# Designing a minibinder against ribosomal-protein-alanine N-acetyltransferase

The target was a bacterial ribosomal-protein-alanine N-acetyltransferase.

Target sequence: MSRVREQSQYFDHVAIRRAVASDIDAVYSIAAAGKLESWSRGSYVNYTRRENAVFLVAETDKICGFVVAGVFPAAREAEIHNIAVAPEYRRRGIASQLLREISKFLAAGKIENLFLEVRESNIPAIKTYEKCGFEIIGRRPDFYADPPEDAFIMRKSLTCKTL

Starting binder sequence: MLRLEVDERGRHVLRVDGETFRVYISPTSNRLRKVRVPRRSVEKVVRALERAGYEYDVFEVGRNVFIYIFLPQ

However plausible they seem, the structures and binding effects described here were predicted, not measured.

## Round 1: Asp57Gln

The Asp57Gln variant was predicted to bind the target better than the parent sequence, here the starting binder. On the binder's fifth strand, Asp57 had formed a salt bridge with target Arg50. Glutamine hydrogen-bonded to Arg50 and Ser43 and also lay against Tyr47. Its longer, neutral side chain may have suited this mix of polar and aromatic groups, although contacts elsewhere changed too. The mutation was kept.

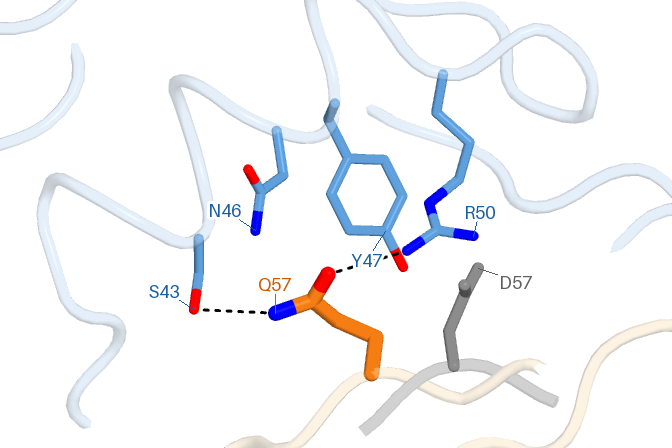
Asp57Gln (old side chain gray, new one orange) with target Ser43, Tyr47 and Arg50 (blue). These views use one predicted model apiece and draw its polar contacts as dashes; some don't hold up in repeat predictions, and the text doesn't count them.

## Round 2: Phe59Trp

When Phe59Trp was introduced, predicted binding improved greatly. Phe59, on the same strand, had rested against target Trp39, Ser43 and Tyr47. The binder now shifted its pose, and tryptophan sat among target Tyr47, Arg50, Ala53, Gly70, Phe72 and His81. Binder Leu32 also reached target Phe72, while some polar links to Glu77 disappeared. Seating a ring in this partly aromatic pocket probably drove the gain, and the variant became the parent sequence.

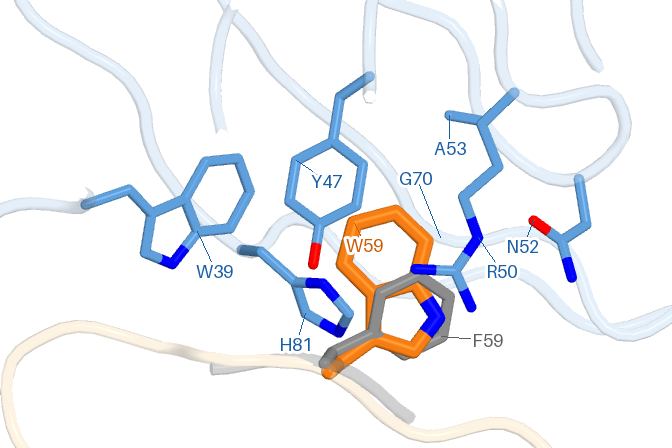
Phe59Trp, with the old binder laid onto the new pose, near target Trp39, Tyr47, Arg50 and His81.

## Round 3: Lys34Arg

In the model, Lys34Arg appeared to leave the binder worse at binding. Both residues at this fourth-strand position formed salt bridges with target Glu79 and Glu117, close to the like charge of Arg140. Arginine touched target Phe143 but lost lysine's close fit against Glu79, and binder Tyr68 lost its packing with target His81. The broader guanidinium group may have fitted less well here, and lysine stayed.

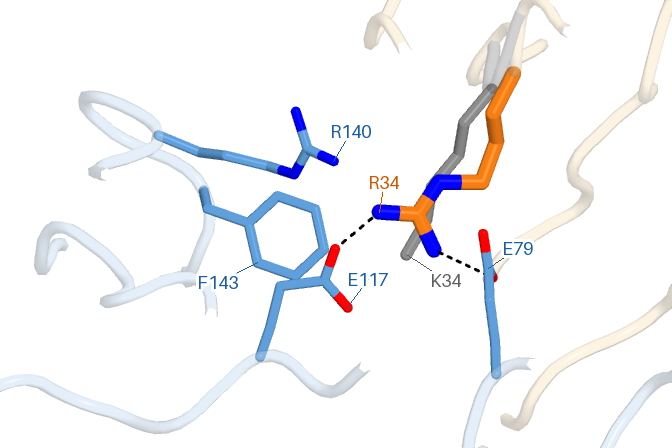
Lys34Arg with target Glu79, Glu117, Arg140 and Phe143.

## Round 4: Arg11Gly

The Arg11Gly variant's predicted binding was on par with that of the parent sequence. Arg11, on the second strand, had paired with target Asp142, whereas glycine made no lasting contact. The salt bridge seemed to contribute little, as is common when water competes for both charges. The mutation was not adopted.

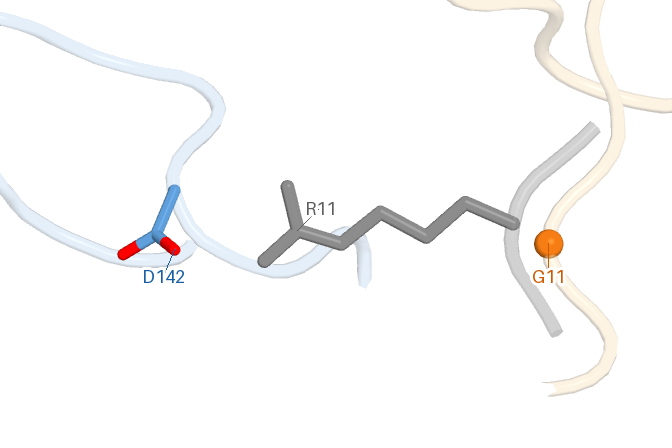
Arg11Gly with target Asp142.

## Round 5: Tyr24Asp

After Tyr24Asp, the binder was predicted to hold the target more loosely than the parent sequence did. Tyr24, on the third strand, had leaned against target Arg140 and Phe143. Aspartate formed a salt bridge with Arg140 but lost Phe143, and the backbone hydrogen bond from binder Ile25 to Arg140 also vanished. An ion pair apparently could not replace the ring, so tyrosine remained.

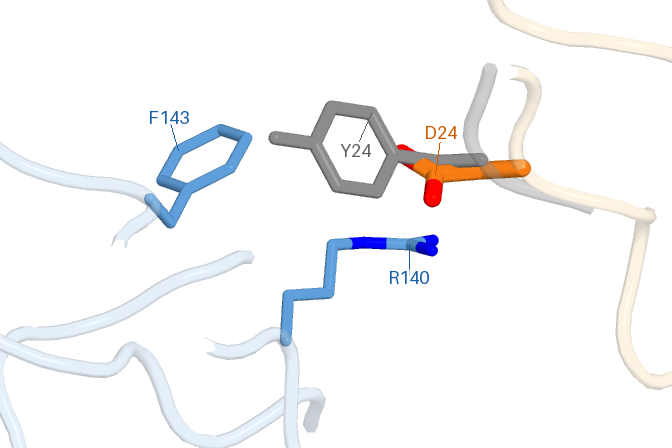
Tyr24Asp with target Arg140 and Phe143.

## Round 6: Arg11Phe/Ile25Asn/Trp59Tyr

The Arg11Phe/Ile25Asn/Trp59Tyr variant was a better predicted binder than the parent sequence. Phe11 exchanged the salt bridge to target Asp142 for nonpolar contact with Pro141. Asn25, on the third strand, preserved the backbone hydrogen bond to target Arg140. Tyr59 kept all of tryptophan's neighbors except Ala53 and added hydrogen bonds to the backbone of target Asn52 and Val71.

A hydroxyl can anchor a ring to backbone groups in this way, but no single mutation could be credited with the gain. All three were carried forward.

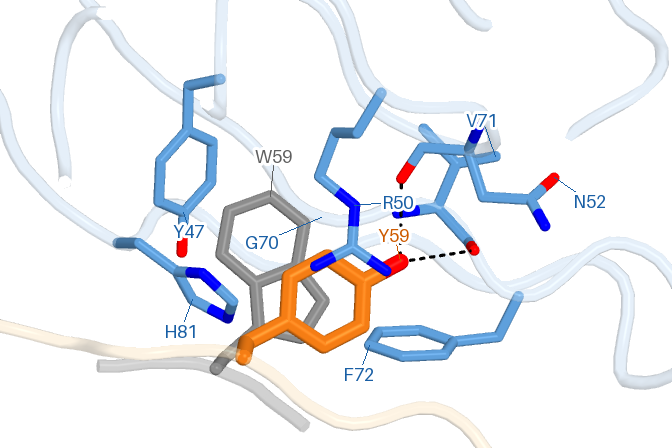
Trp59Tyr with target Tyr47, Arg50, Asn52, Val71, Phe72 and His81.

## Round 7: Tyr24Glu

With Tyr24Glu in the binder, computed binding weakened. Like aspartate, glutamate formed a salt bridge with target Arg140 and gave up tyrosine's contact with Phe143. A longer acid thus did not solve the problem, which again suggested that the ring mattered. The mutation was dropped.

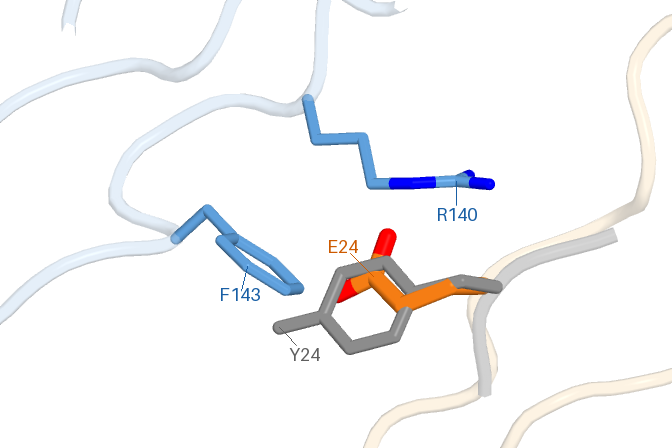
Tyr24Glu with target Arg140 and Phe143.

## Round 8: Phe70Tyr

In the model, Phe70Tyr left the binder no better or worse at binding. On the sixth strand, either ring nestled against target Phe72 and Ala74. The added hydroxyl found no hydrogen-bond partner on the target, which probably explained the neutral result. Phenylalanine was retained.

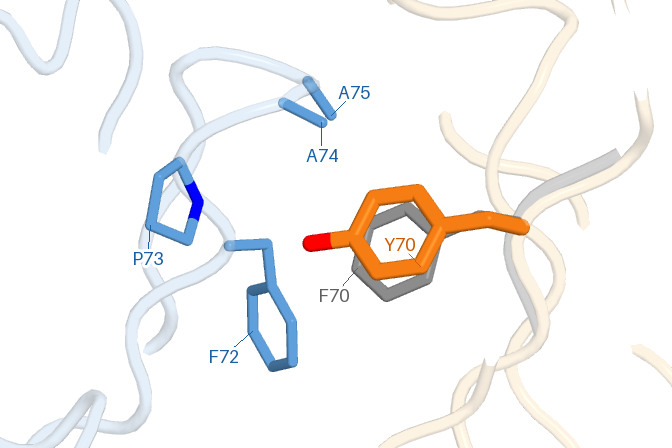
Phe70Tyr with target Phe72, Pro73, Ala74 and Ala75.

## Round 9: Tyr68Val

For the Tyr68Val variant, predicted binding was far weaker than that of the parent sequence. Tyr68, also on the sixth strand, had contacted target Phe72, Glu79 and His81, hydrogen-bonding to the latter two. Valine reached only Phe72, and contacts around target Pro141 were rearranged. A short hydrocarbon side chain offers neither tyrosine's reach nor its hydroxyl, and this spot probably needed one or both. Tyrosine stayed.

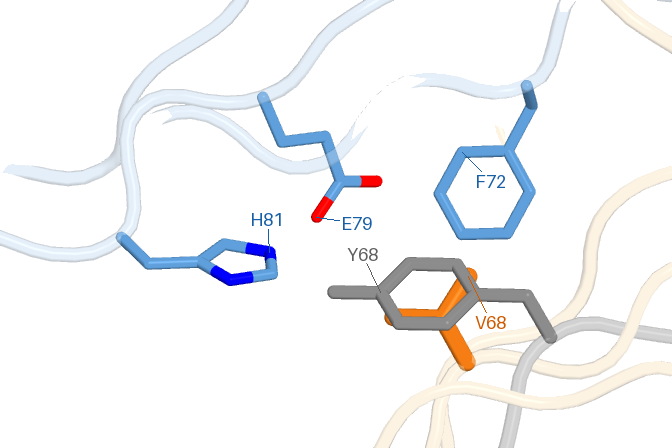
Tyr68Val with target Phe72, Glu79 and His81.

## Round 10: Phe70Arg

After Phe70Arg, the modelled binder gripped the target less tightly than the parent sequence did. Arginine still touched target Ala74, but it lost Phe72 and gained no salt bridge. Since phenylalanine and tyrosine had performed alike, this nonpolar patch seemed to prefer a ring to a flexible, charged chain. The mutation was discarded.

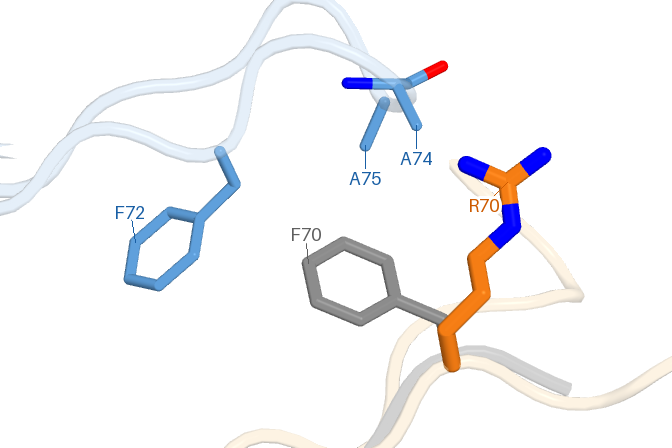
Phe70Arg with target Phe72, Ala74 and Ala75.

## Round 11: Tyr24Phe

The Tyr24Phe variant was predicted to be as good a binder as the parent sequence. Phenylalanine kept tyrosine's contacts with target Arg140 and Phe143. Together with the two acidic variants, this implied that the ring did the work and the hydroxyl was dispensable. The parent sequence was unchanged.

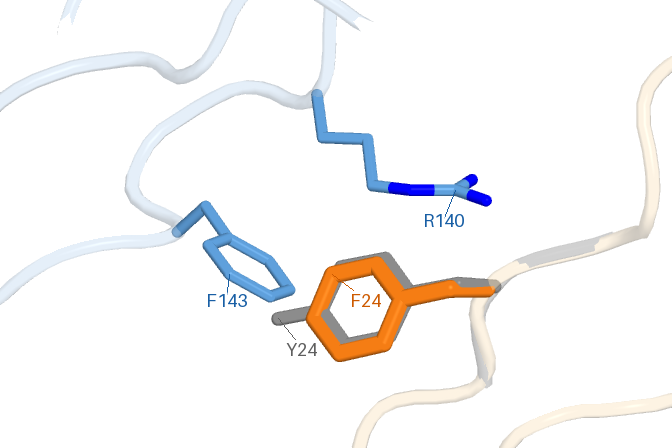
Tyr24Phe with target Arg140 and Phe143.

## Round 12: Val61Ala

When Val61Ala was introduced, predicted binding declined. Val61, on the fifth strand, had sat against target His81, whereas alanine only grazed Glu37 and Trp39. Two hydrogen bonds also disappeared, from binder Tyr59 to target Val71 and from binder Glu60 to target Tyr47. Valine's bulk and its preference for strands may have steadied this whole segment, and it was retained.

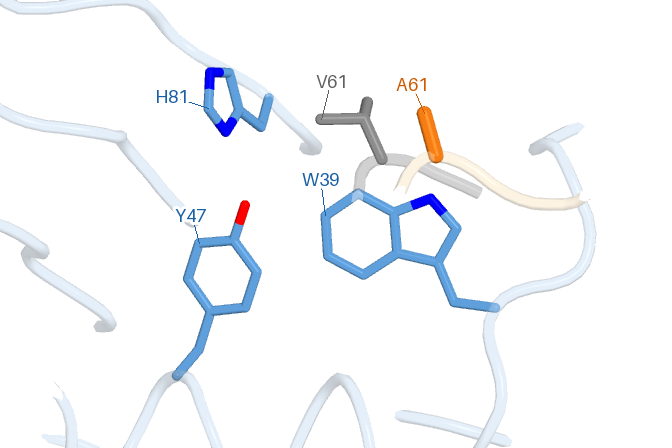
Val61Ala with target Trp39, Tyr47 and His81.

## Round 13: Ile67Val

In the model, Ile67Val appeared to make no difference to binding. Neither residue at this sixth-strand position made steady contact with the target, though neighboring Tyr68 lost its packing with target His81. Exchanging two similar branched side chains outside the interface probably disturbed little. Isoleucine remained.

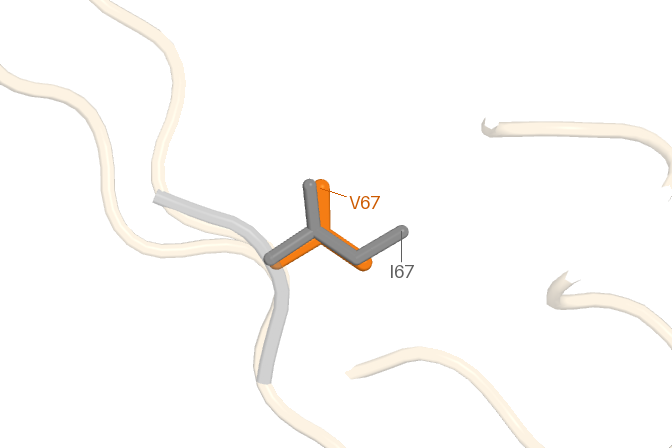
Ile67Val, with no target residue close enough to be drawn.

## Round 14: Arg31Tyr/Leu49Ala/Phe70Tyr

The Arg31Tyr/Leu49Ala/Phe70Tyr variant's computed binding matched that of the parent sequence. In a binder loop, Arg31 had merely brushed target Ala74, while Tyr31 hydrogen-bonded to that residue's backbone and lay against Ala75. Position 49, in the binder's helix, had no lasting target contact before or after. Tyr70 kept target Ala74 but lost Phe72. Gains and losses may have cancelled, or each may have been small. None of the three was adopted.

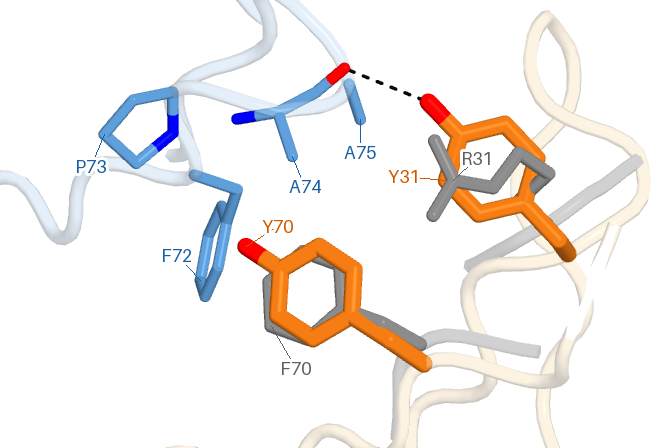
Phe70Tyr and Arg31Tyr with target Phe72, Pro73, Ala74 and Ala75.

## Round 15: Phe66Tyr

After Phe66Tyr, the binder was expected to hold on about as tightly as the parent sequence did. Phe66, on the sixth strand, had rested against target Phe143, which tyrosine touched only lightly. Loosening this contact apparently cost little. Phenylalanine stayed.

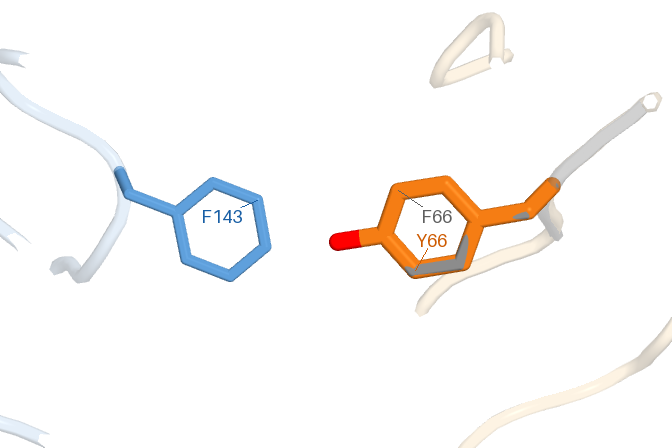
Phe66Tyr with target Phe143.

## Round 16: Arg22Gly/Arg36Asn/Phe70Tyr

The Arg22Gly/Arg36Asn/Phe70Tyr variant was a worse predicted binder than the parent sequence. Arg22 (third strand) and Arg36 (fourth strand) had hydrogen-bonded to the backbone of target Pro141 and Phe143, respectively, and neither replacement held any steady contact. Binder Phe11 also lost Pro141, and binder Thr28 lost its hydrogen bond to target Glu77.

Tyr70 kept target Phe72 and Ala74 and had been neutral alone, so the decline probably came from removing one or both arginines. The variant was set aside.

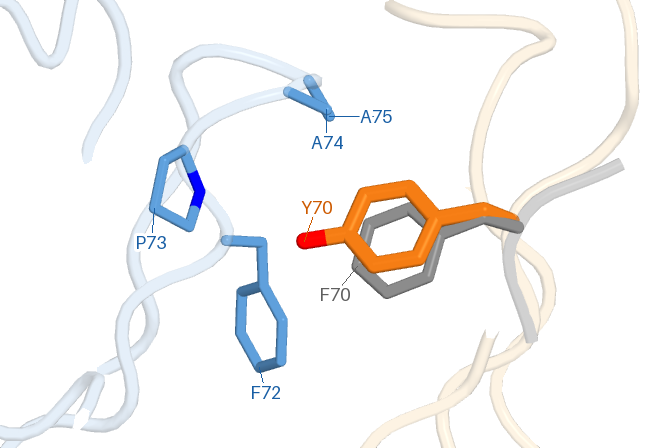
Phe70Tyr with target Phe72, Pro73, Ala74 and Ala75.

## The resulting design

The best design came from round 6 and differed from the starting binder by Arg11Phe/Ile25Asn/Asp57Gln/Phe59Tyr. It was predicted to bind far better than the starting binder, with a confidently modelled interface.

Final binder sequence: MLRLEVDERGFHVLRVDGETFRVYNSPTSNRLRKVRVPRRSVEKVVRALERAGYEYQVYEVGRNVFIYIFLPQ

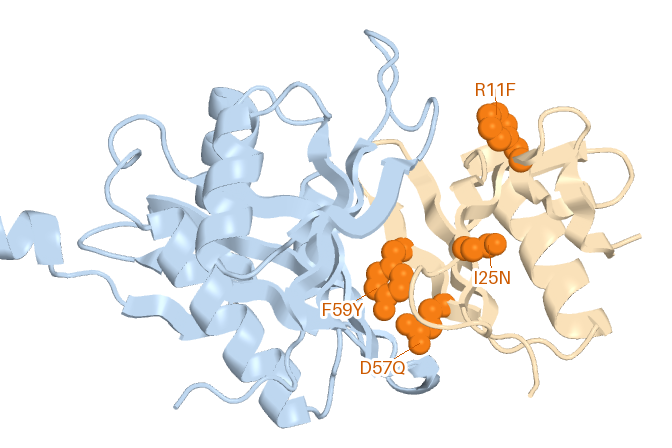
The final complex, with the target pale blue, the binder pale orange and the side chains that differ from the start as orange spheres.

## What the target wanted from a binder

The predictions favored aromatic side chains around target Phe72 and His81. Binder position 59 did well with tryptophan or, in the best design, a tyrosine bonded to the target's backbone. Position 68 called for tyrosine, which also reached target Glu79, and position 70 accepted phenylalanine or tyrosine. Nearby, glutamine was preferred to aspartate at binder position 57, and valine to alanine at 61.

Around the target's loop from Arg140 to Phe143, the predictions favored a ring at binder position 24 and keeping Arg22 and Arg36, although those two were only changed together. Lysine at binder position 34 suited target Glu79 and Glu117 better than arginine did.

The changes to avoid were shrinking binder Tyr68 or Val61 and replacing the rings at 24 or 70 with charged side chains, even when that created a salt bridge.